# Editing an antibody Fv against a bacterial PilZ domain

Target, a bacterial PilZ domain protein: MVEKRKTGRSKKRLSLRFGTDTPSRLAFTEDVSPRGLFIKTTNLCPPGTLIQIELELPDSEPVFLEGMVRWSKKVPPQVIHLVRKSGMGIKITQFIAGEERYRRFIDELRRTP

Starting antibody Fv: VH: EVQLVESGGGLVQPGGSLRLSCAASGFSISDQRIHWVRQAPGKGLEWVASIRPSVSSTSYADSVKGRFTISADTSKNTAYLQMNSLRAEDTAVYYCARKVFRGFLYWGQGTLVTVSS VL: DIQMTQSPSSLSASVGDRVTITCRASQSIKTGVAWYQQKPGKAPKLLIYSDNILVSGVPSRFSGSRSGTDFTLTISSLQPEDFATYYCQQDNGSTSTFGQGTKVEIK

Predicted starting complex, target first:
Amino acid sequence: MVEKRKTGRSKKRLSLRFGTDTPSRLAFTEDVSPRGLFIKTTNLCPPGTLIQIELELPDSEPVFLEGMVRWSKKVPPQVIHLVRKSGMGIKITQFIAGEERYRRFIDELRRTP
Amino acid sequence: EVQLVESGGGLVQPGGSLRLSCAASGFSISDQRIHWVRQAPGKGLEWVASIRPSVSSTSYADSVKGRFTISADTSKNTAYLQMNSLRAEDTAVYYCARKVFRGFLYWGQGTLVTVSS
Amino acid sequence: DIQMTQSPSSLSASVGDRVTITCRASQSIKTGVAWYQQKPGKAPKLLIYSDNILVSGVPSRFSGSRSGTDFTLTISSLQPEDFATYYCQQDNGSTSTFGQGTKVEIK
């Protein structure tokens, strides 16, 4: 078996709110990993921005975290009605609440190949 | 990691001026709101001022309006508090702080300002 | 500005006691209230934000609640390390206001 990349990303759509001052903007993940998220959104922040994220988990309390935008990608409106490629790659820098819930959730996703 | 470090405190005469610095590391302050919170000896916490540099948004407590000016230099990743017309009641430890989820999660160590003849 | 009136100003309690600290806002607050612990010579430590959300690493004996304009911090079983001053704080979107503080002393 080819060794899994160290990011360990899993495709999973989770509802969240995010922002730089308050987490007011609704968005969804496209994939998740132990230390990263990809957030589908047209409300982009430049790389290096810290954002606050309130992340919803299935059947449990939300996770409250901070992440740094590592890259952002904007799809021009004229070319595609598809905002599914617009988004931000986030490195999780700090868990404020719910870290253990997040880790268990990620571990469960990765156990089910 | 996210860090905030205050500097510039000291002894100053009433009517004098002093500039405090809050050097940030581990993040860019340009899109973040940076706050000053002070605590007079033996007293409670008092919010003083805030700035969000990217939109030039500032706010001040009534007790300091017209005397204090908050600013930022994003190229140095540093916020400043210019304190003018200082009074004895401005004597306090001044903290630089940053909110996460509307609570002050990150605080500097504080810098003491003493206003005394 | 919204005033936060904190009570009591001080209290003494024994290890194991249930301690309740109250903040009352001068008007309705749509945002959450945060609670801080401060020990002498140290910066404040955030315990609870958004009324009742416990910060990671804070002991589960701490809890918060809201009823109208009254906000409560509860320590379910006081420990010797809980000797400190406690503050509430609100954020109305443009300014922040702290309560006057409650000094908790261990008998």
């Amino acid at each position: 078996m080819v060794e899994k990349r160290k990011t360990g990303r899993s495709k999973k759509r989770l509802s969240l709110r995010f922002g730089t001052d308050t987490p007011s903007r609704l968005a969804f993940t496209e994939d998740v990993s132990p230390r990263g998220l990809f957030i589908k959104t047209t409300n982009l922040c430049p790389p290096g921005t810290l954002i606050q994220i309130e992340l919803e988990l299935p059947d449990s309390e939300p996770v409250f975290l901070e992440g740094m935008v590592r890259w952002s990608k904007k799809v021009p409106p004229q070319v595609i009605h598809l905002v599914r490629k617009s988004g931000m790659g986030i490195k999780i820098t700090q868990f404020i609440a719910g870290e253990e819930r997040y880790r268990r959730f990620i571990d469960e996703l990765r156990r089910t190949p | 990691e996210v860090q905030l470090v205050e500097s510039g405190g000291g002894l100053v005469q009433p009517g004098g001026s002093l500039r405090l610095s809050c050097a940030a590391s581990g993040f860019s302050i340009s899109d973040q709101r940076i706050h000053w919170v002070r605590q007079a000896p033996g007293k409670g916490l008092e919010w003083v001022a805030s700035i969000r540099p990217s939109v030039s948004s500032t706010s001040y407590a009534d007790s300091v309006k017209g005397r204090f000016t908050i600013s930022a230099d994003t190229s140095k990743n540093t916020a400043y508090l210019q304190m003018n017309s200082l009074r004895a009641e401005d004597t306090a430890v001044y903290y630089c702080a940053r909110k996460v989820f509307r609570g002050f999660l990150y605080w500097g160590q504080g810098t003491l300002v003493t206003v005394s003849s | 500005d919204i005033q936060m009136t904190q009570s009591p100003s001080s209290l003494s309690a024994s290890v194991g006691d249930r301690v309740t600290i109250t903040c009352r806002a001068s008007q309705s607050i749509k945002t959450g209230v945060a609670w801080y612990q401060q020990k002498p010579g140290k910066a404040p430590k955030l315990l609870i934000y958004s009324d009742n959300i416990l910060v990671s690493g804070v002991p589960s004996r701490f809890s918060g609640s809201r009823s109208g304009t009254d906000f409560t911090l509860t320590i379910s079983s006081l420990q010797p390390e809980d000797f400190a001053t406690y503050y509430c704080q609100q954020d109305n979107g443009s300014t922040s206001t702290f309560g006057q503080g409650t000094k908790v002393e261990i008998k």

The site lay mainly on the target's strands, where L50, F64 and I96 offered hydrophobic surface beside polar Q52 and E66, with a loop from T20 to P23 alongside. The starting Fv met it chiefly through CDR-H3, supported by the other heavy-chain loops and the CDR-L2 region. Residues are numbered sequentially along each chain, and those without a chain label are the target's. All structures, and all judgments of whether binding rose, fell or held, were computed rather than measured.

## 1. Heavy-chain F101Y and light-chain L54Y

Heavy-chain F101, in CDR-H3, lay against P23, Q52, I53, F64 and I96, with its backbone hydrogen-bonded to Q52. Light-chain L54, in CDR-L2, only grazed A97. With both changed to tyrosine, the predicted association deteriorated.

Heavy-chain Y101 kept only P23 and the backbone bond, while light-chain Y54 brushed I96 and A97. The added hydroxyl at heavy-chain 101 may have suited the largely nonpolar pocket poorly, though neither edit was tested alone.

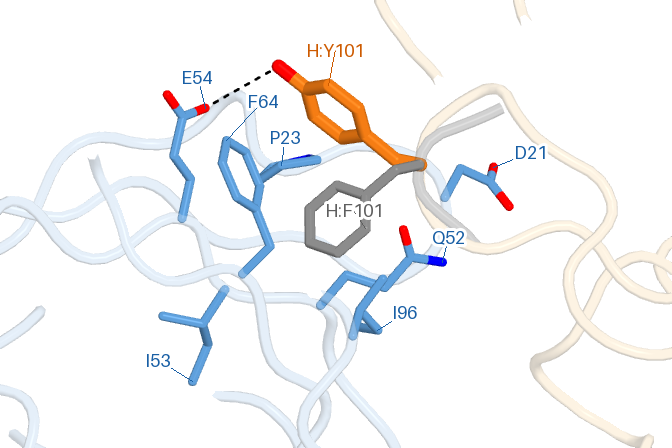
Heavy-chain F101Y near P23, Q52, F64 and I96, with the old side chain in gray, the new one in orange and target residues in blue. Throughout, dashed lines are the polar contacts of just the one model drawn; a bond that most other predictions lack is treated as absent in the text.

## 2. Light-chain N52S

Light-chain N52, in CDR-L2, had no lasting contact with the target. When serine was introduced, the modelled result was steady binding. It made no lasting contact either, so exchanging small polar side chains here probably mattered little. The starting design stayed in place.

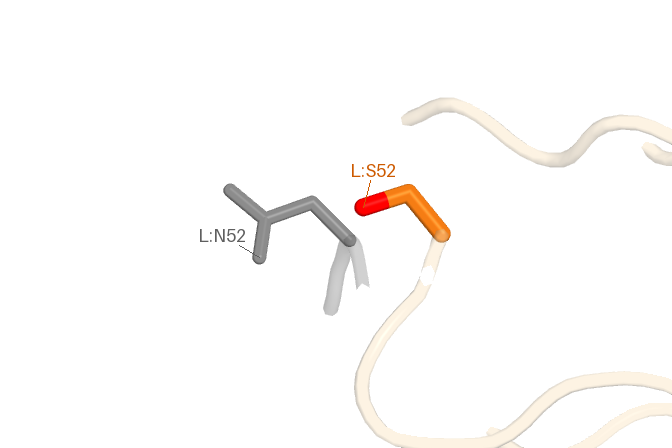
Light-chain N52S, with no target residue close enough to be drawn.

## 3. Light-chain S56A

Light-chain S56, in CDR-L2, hydrogen-bonded to the backbone of I96 through both its own backbone and its hydroxyl. For the S56A mutant, the predicted strength of binding persisted. Alanine kept the bond between backbones, suggesting that the hydroxyl was dispensable. With no gain, the edit was not kept.

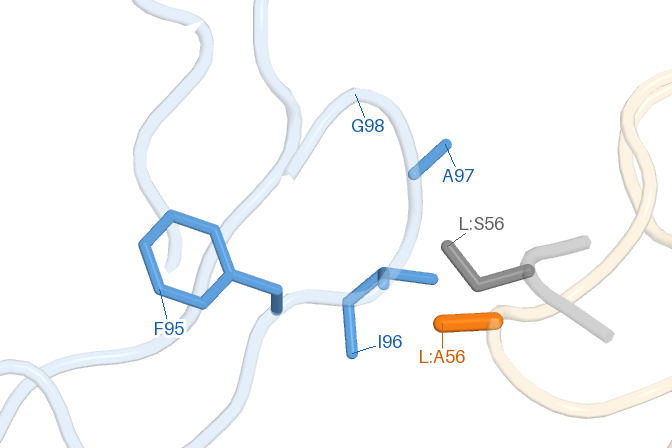
Light-chain S56A beside F95, I96, A97 and G98.

## 4. Heavy-chain F101I

This edit replaced the ring of heavy-chain F101, nestled among P23, Q52, I53, F64 and I96, with a branched aliphatic group. With F101I, the computed association weakened.

Isoleucine retained P23, Q52, F64 and the backbone bond, but lost I53 and I96. A new backbone hydrogen bond from heavy-chain K99 to Q52 did not make up for it. The pocket apparently needed the reach of a flat ring as well as hydrophobicity.

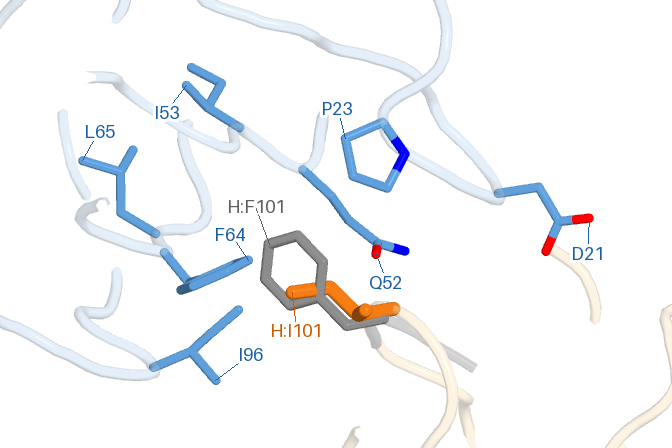
Heavy-chain F101I among P23, Q52, I53, F64 and I96.

## 5. Heavy-chain V100Y

Heavy-chain V100, in CDR-H3, rested against Q52, E66 and I96. Introducing tyrosine gave much looser predicted binding. The complex could not be modelled with confidence, leaving no reliable new contacts to read. A large ring plausibly did not fit the space that valine had occupied.

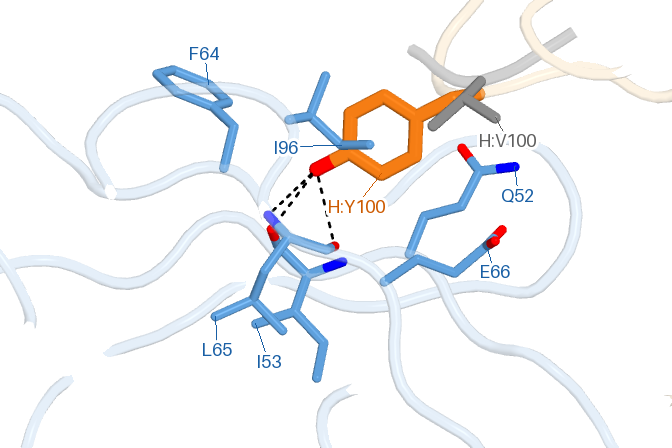
Heavy-chain V100Y near Q52, E66 and I96.

## 6. Heavy-chain R52Y and L105F

Heavy-chain R52, in CDR-H2, hydrogen-bonded to T20, and heavy-chain L105, in CDR-H3, only skimmed I96. For this double mutant, the predicted strength of binding grew, and it became the best design so far.

Heavy-chain Y52 made only faint contact with T20, but heavy-chain F105 settled against Q94 and I96, and light-chain Y49 gained contact with A97. The ring at heavy-chain 105 may have covered surface that leucine could not, although this mutant could not separate the two edits.

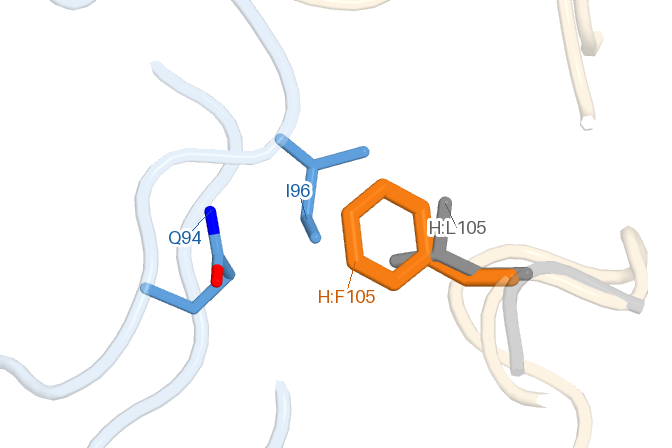
Heavy-chain L105F beside Q94 and I96.

## 7. Heavy-chain V100L

Leucine lengthened the side chain at heavy-chain 100, where valine touched Q52, E66 and I96. With V100L, the modelled association held level with the best design so far. Leucine met the same residues, so the space apparently accepted a slightly longer aliphatic group without rewarding it. Valine stayed.

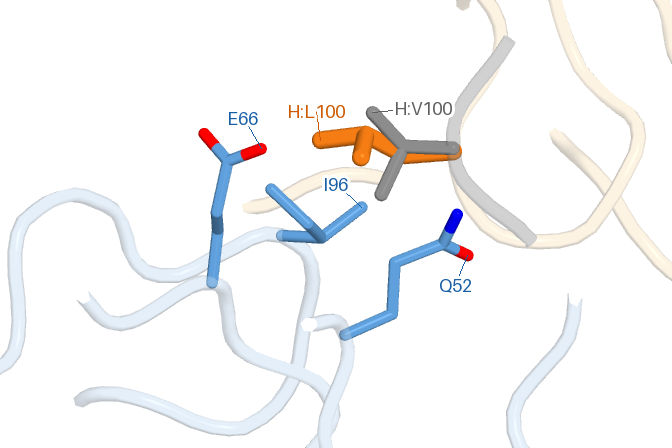
Heavy-chain V100L among Q52, E66 and I96.

## 8. Heavy-chain V100I

Heavy-chain V100, still against Q52, E66 and I96, was next changed to isoleucine. The expected result was looser binding. Isoleucine kept Q52 and I96 but lost E66. Since leucine is the same size and was tolerated, shape was the likelier cause: extra bulk on a side chain branched near the backbone may have been harder to accommodate.

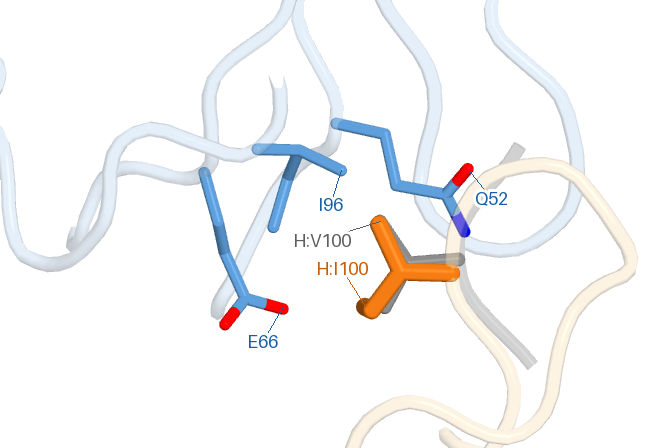
Heavy-chain V100I near Q52, E66 and I96.

## 9. Heavy-chain F105G

Glycine removed the heavy-chain side chain that lay against Q94 and I96. For the F105G mutant, the predicted strength of binding shrank sharply, and no dependable binding arrangement emerged. Besides losing the ring, CDR-H3 may have become too flexible to hold its shape.

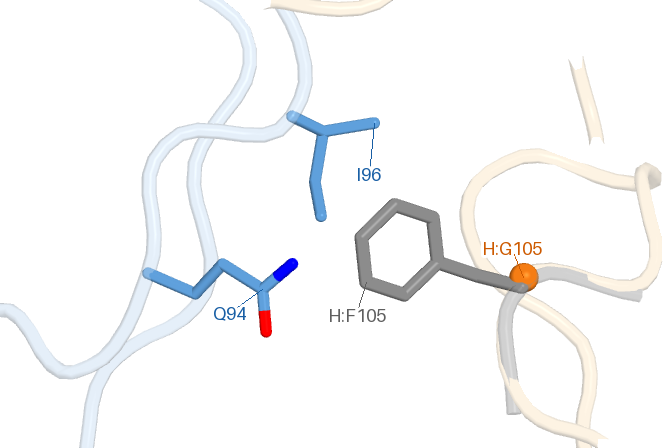
Heavy-chain F105G beside Q94 and I96.

## 10. Heavy-chain P53L

Heavy-chain P53, in CDR-H2, made no consistent contact with the target. With P53L, the predicted association improved, and this mutant became the best design so far.

Leucine made no consistent contact either, but nearby residues gained some. Heavy-chain D31 hydrogen-bonded to T49, and heavy-chain R33 and Y52 came to rest against D21. The effect was probably indirect, with the removal of proline's backbone constraint letting CDR-H1 and CDR-H2 settle closer to the target.

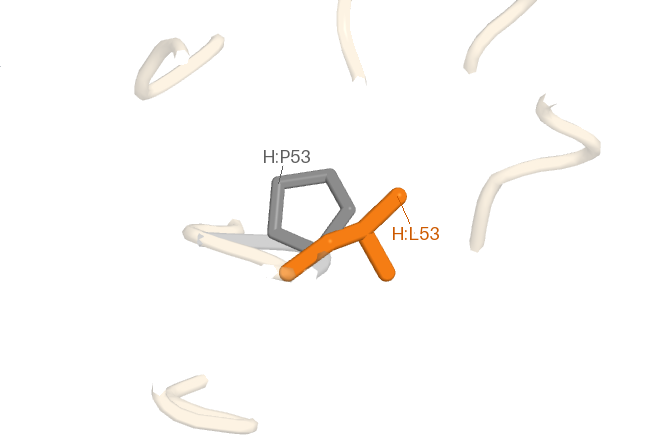
Heavy-chain P53L, with no target residue near enough to be shown.

## 11. Heavy-chain F105I

The ring of heavy-chain F105 spanned Q94 and I96. When isoleucine took its place, modelled binding was far looser.

Isoleucine reached I96 but not Q94, and heavy-chain V100 and Y106 both lost their packing against E66. The branched side chain seemed to disturb the surrounding CDR-H3 as well as covering less surface.

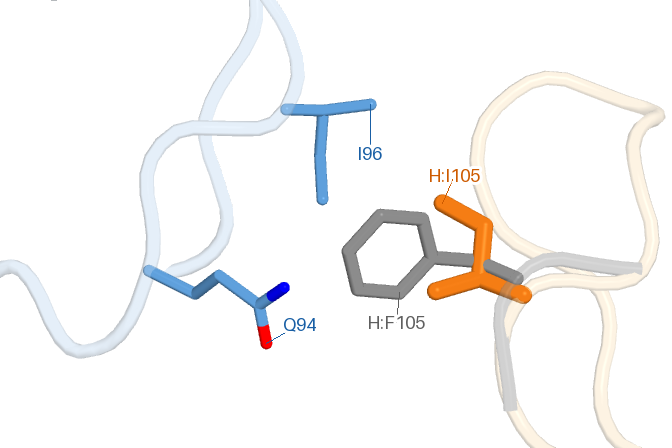
Heavy-chain F105I next to Q94 and I96.

## 12. Heavy-chain Q32M and V100I

Heavy-chain Q32, in CDR-H1, hydrogen-bonded to the backbone of L50, while heavy-chain V100 touched Q52, E66 and I96. For the Q32M and V100I mutant, the computed strength of binding fell steeply.

Heavy-chain M32 lost the L50 bond and lay against D21 instead. Heavy-chain D31 lost its bond to T49, and heavy-chain R33 traded its salt bridge and packing with D21 for a backbone hydrogen bond. Heavy-chain I100 kept valine's partners this time. Disruption of the polar CDR-H1 network likely contributed, but V100I had been unfavorable alone in an earlier design, so the loss could not be assigned to Q32M only.

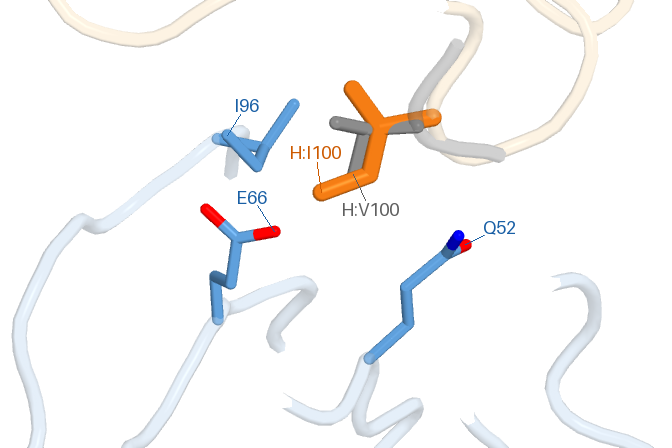
Heavy-chain V100I with Q52, E66 and I96.

## 13. Light-chain T31N

Light-chain T31, in CDR-L1, had no regular partner on the target. With T31N, the predicted association held. Asparagine found no partner either, as would fit a position outside the interface, and the edit was not carried forward.

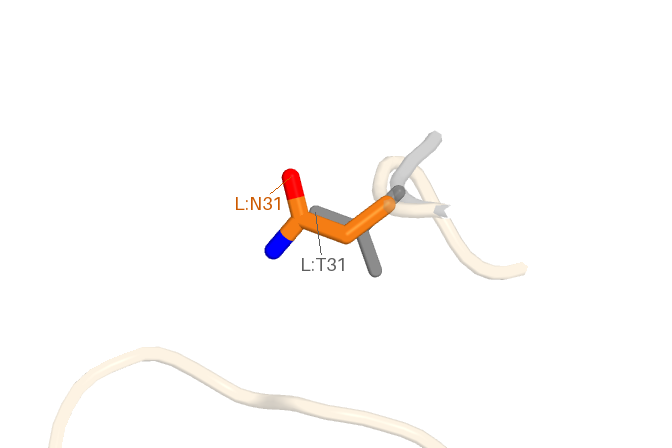
Light-chain T31N, with no target residue within drawing range.

## 14. Heavy-chain F105A

Alanine cut heavy-chain F105, which covered Q94 and I96, back to a methyl group. Introducing it gave looser predicted binding.

Alanine had no stable target contact, and a new contact between heavy-chain F101 and E54 did not compensate. Loss of the ring was the likely cause. The decline was milder than with glycine or isoleucine, so size alone did not explain this position; alanine may have disturbed the loop less.

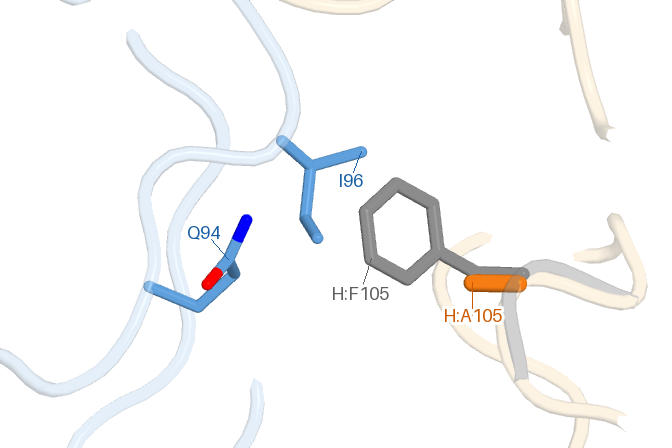
Heavy-chain F105A near Q94 and I96.

## 15. Heavy-chain Y52D

In the best design so far, heavy-chain Y52 hydrogen-bonded to T20 and leaned against D21. For the Y52D mutant, the expected strength of binding persisted, and tyrosine was retained.

Aspartate made no sustained contact, and heavy-chain R33 lost its salt bridge and packing with D21. The contacts did not explain the unchanged outcome, though it suggested that this target loop contributed less than it appeared to.

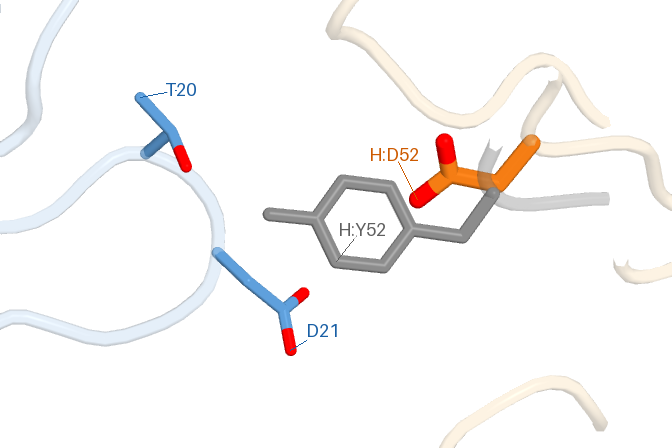
Heavy-chain Y52D near T20 and D21.

## 16. Heavy-chain F105Y

This edit added a hydroxyl to the heavy-chain ring that lay over Q94 and I96. With F105Y, the modelled association stayed about the same.

Tyrosine preserved both contacts and added a hydrogen bond to Q94. The ring seemed to be what mattered, and the new bond perhaps only repaid the cost of taking the hydroxyl out of water. Phenylalanine stayed.

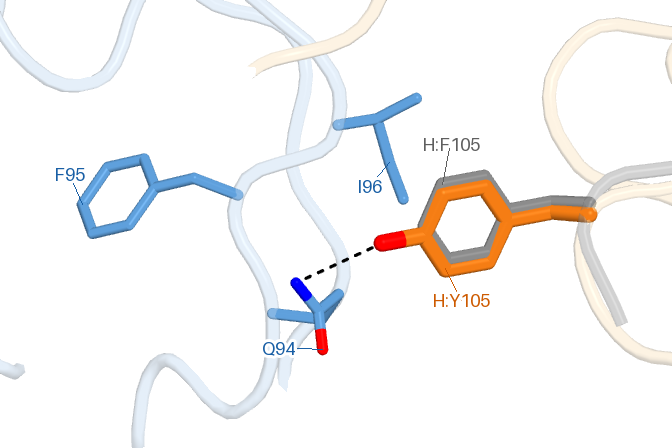
Heavy-chain F105Y beside Q94, F95 and I96.

## 17. Light-chain Y49L

Light-chain Y49, a framework residue just before CDR-L2, pressed against F64, I96 and A97. Introducing leucine gave tighter predicted binding, making this mutant the best design so far.

Leucine only brushed I96, while heavy-chain F101 gained contact with E54. The smaller side chain may have relieved crowding and let CDR-H3 seat better. That explanation remained tentative, since the same E54 contact had appeared with heavy-chain F105A.

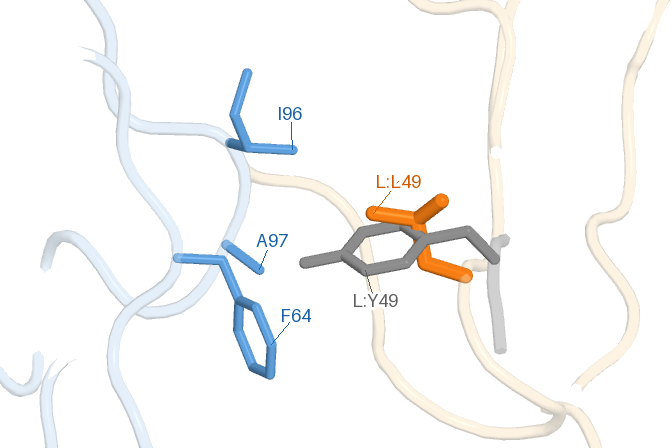
Light-chain Y49L near F64, I96 and A97.

## 18. Heavy-chain F101L and light-chain V55P

Heavy-chain F101 now touched P23, Q52, I53, E54, F64, L65 and I96. Light-chain V55, in CDR-L2, lightly met I96 and A97. For the mutant with F101L and V55P, the predicted strength of binding shrank.

Heavy-chain L101 kept only P23, F64 and the backbone bond to Q52, while light-chain P55 made the same faint contacts as valine. Heavy-chain D31 gained packing against T49, and heavy-chain K99 a backbone bond to Q52. An underfilled pocket was the likely cause, as with F101I, but a cost from proline could not be excluded.

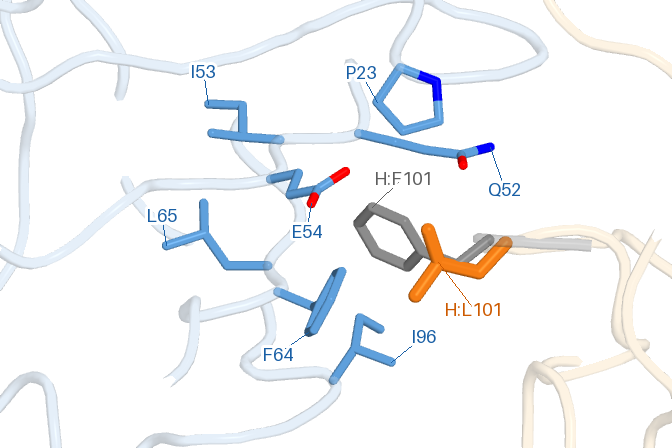
Heavy-chain F101L among P23, Q52, I53, E54, F64, L65 and I96.

## The resulting design

The best design overall came from mutant 17 and carried heavy-chain R52Y, P53L and L105F with light-chain Y49L. Its interface was modelled with confidence, and it was predicted to bind far better than the starting Fv.

Final sequence: VH: EVQLVESGGGLVQPGGSLRLSCAASGFSISDQRIHWVRQAPGKGLEWVASIYLSVSSTSYADSVKGRFTISADTSKNTAYLQMNSLRAEDTAVYYCARKVFRGFFYWGQGTLVTVSS VL: DIQMTQSPSSLSASVGDRVTITCRASQSIKTGVAWYQQKPGKAPKLLILSDNILVSGVPSRFSGSRSGTDFTLTISSLQPEDFATYYCQQDNGSTSTFGQGTKVEIK

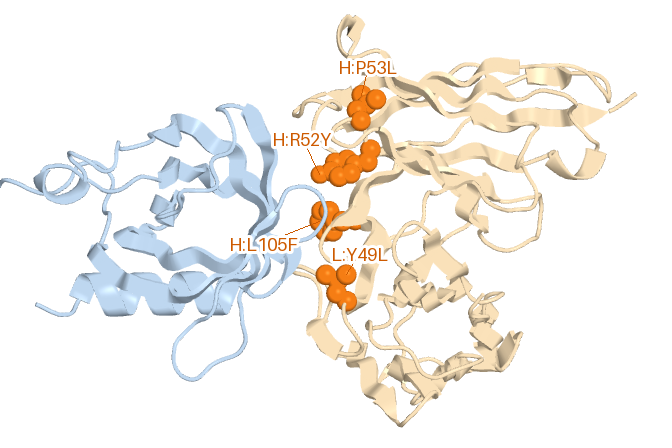
The whole final complex, with the target in pale blue, the binder in pale orange and side chains that differ from the start as orange spheres.

## What the predictions favor for this target

The predictions favor an interface carried by CDR-H3 on the target's strands. Heavy-chain 101 does best as phenylalanine, filling the pocket around P23, Q52, I53, F64 and I96. Heavy-chain 105 needs an aromatic ring, phenylalanine or tyrosine, across Q94 and I96. Heavy-chain 100 suits valine or leucine against Q52, E66 and I96.

Around this core, the favored design keeps polar links from heavy-chain R98 and Y106 to E66, from heavy-chain Q32 to the L50 backbone, and between the backbones of light-chain 56 and I96. Leucine is preferred to proline at heavy-chain 53 and to tyrosine at light-chain 49, although it makes little or no direct contact at either. Heavy-chain 52 and light-chain 31, 52 and 56 tolerated the substitutions tried.

The predictions argue against isoleucine or tyrosine at heavy-chain 100, isoleucine at heavy-chain 101, and glycine, alanine or isoleucine at heavy-chain 105. Tyrosine or leucine at heavy-chain 101 and methionine at heavy-chain 32 also look unfavorable, though each was seen only alongside another edit.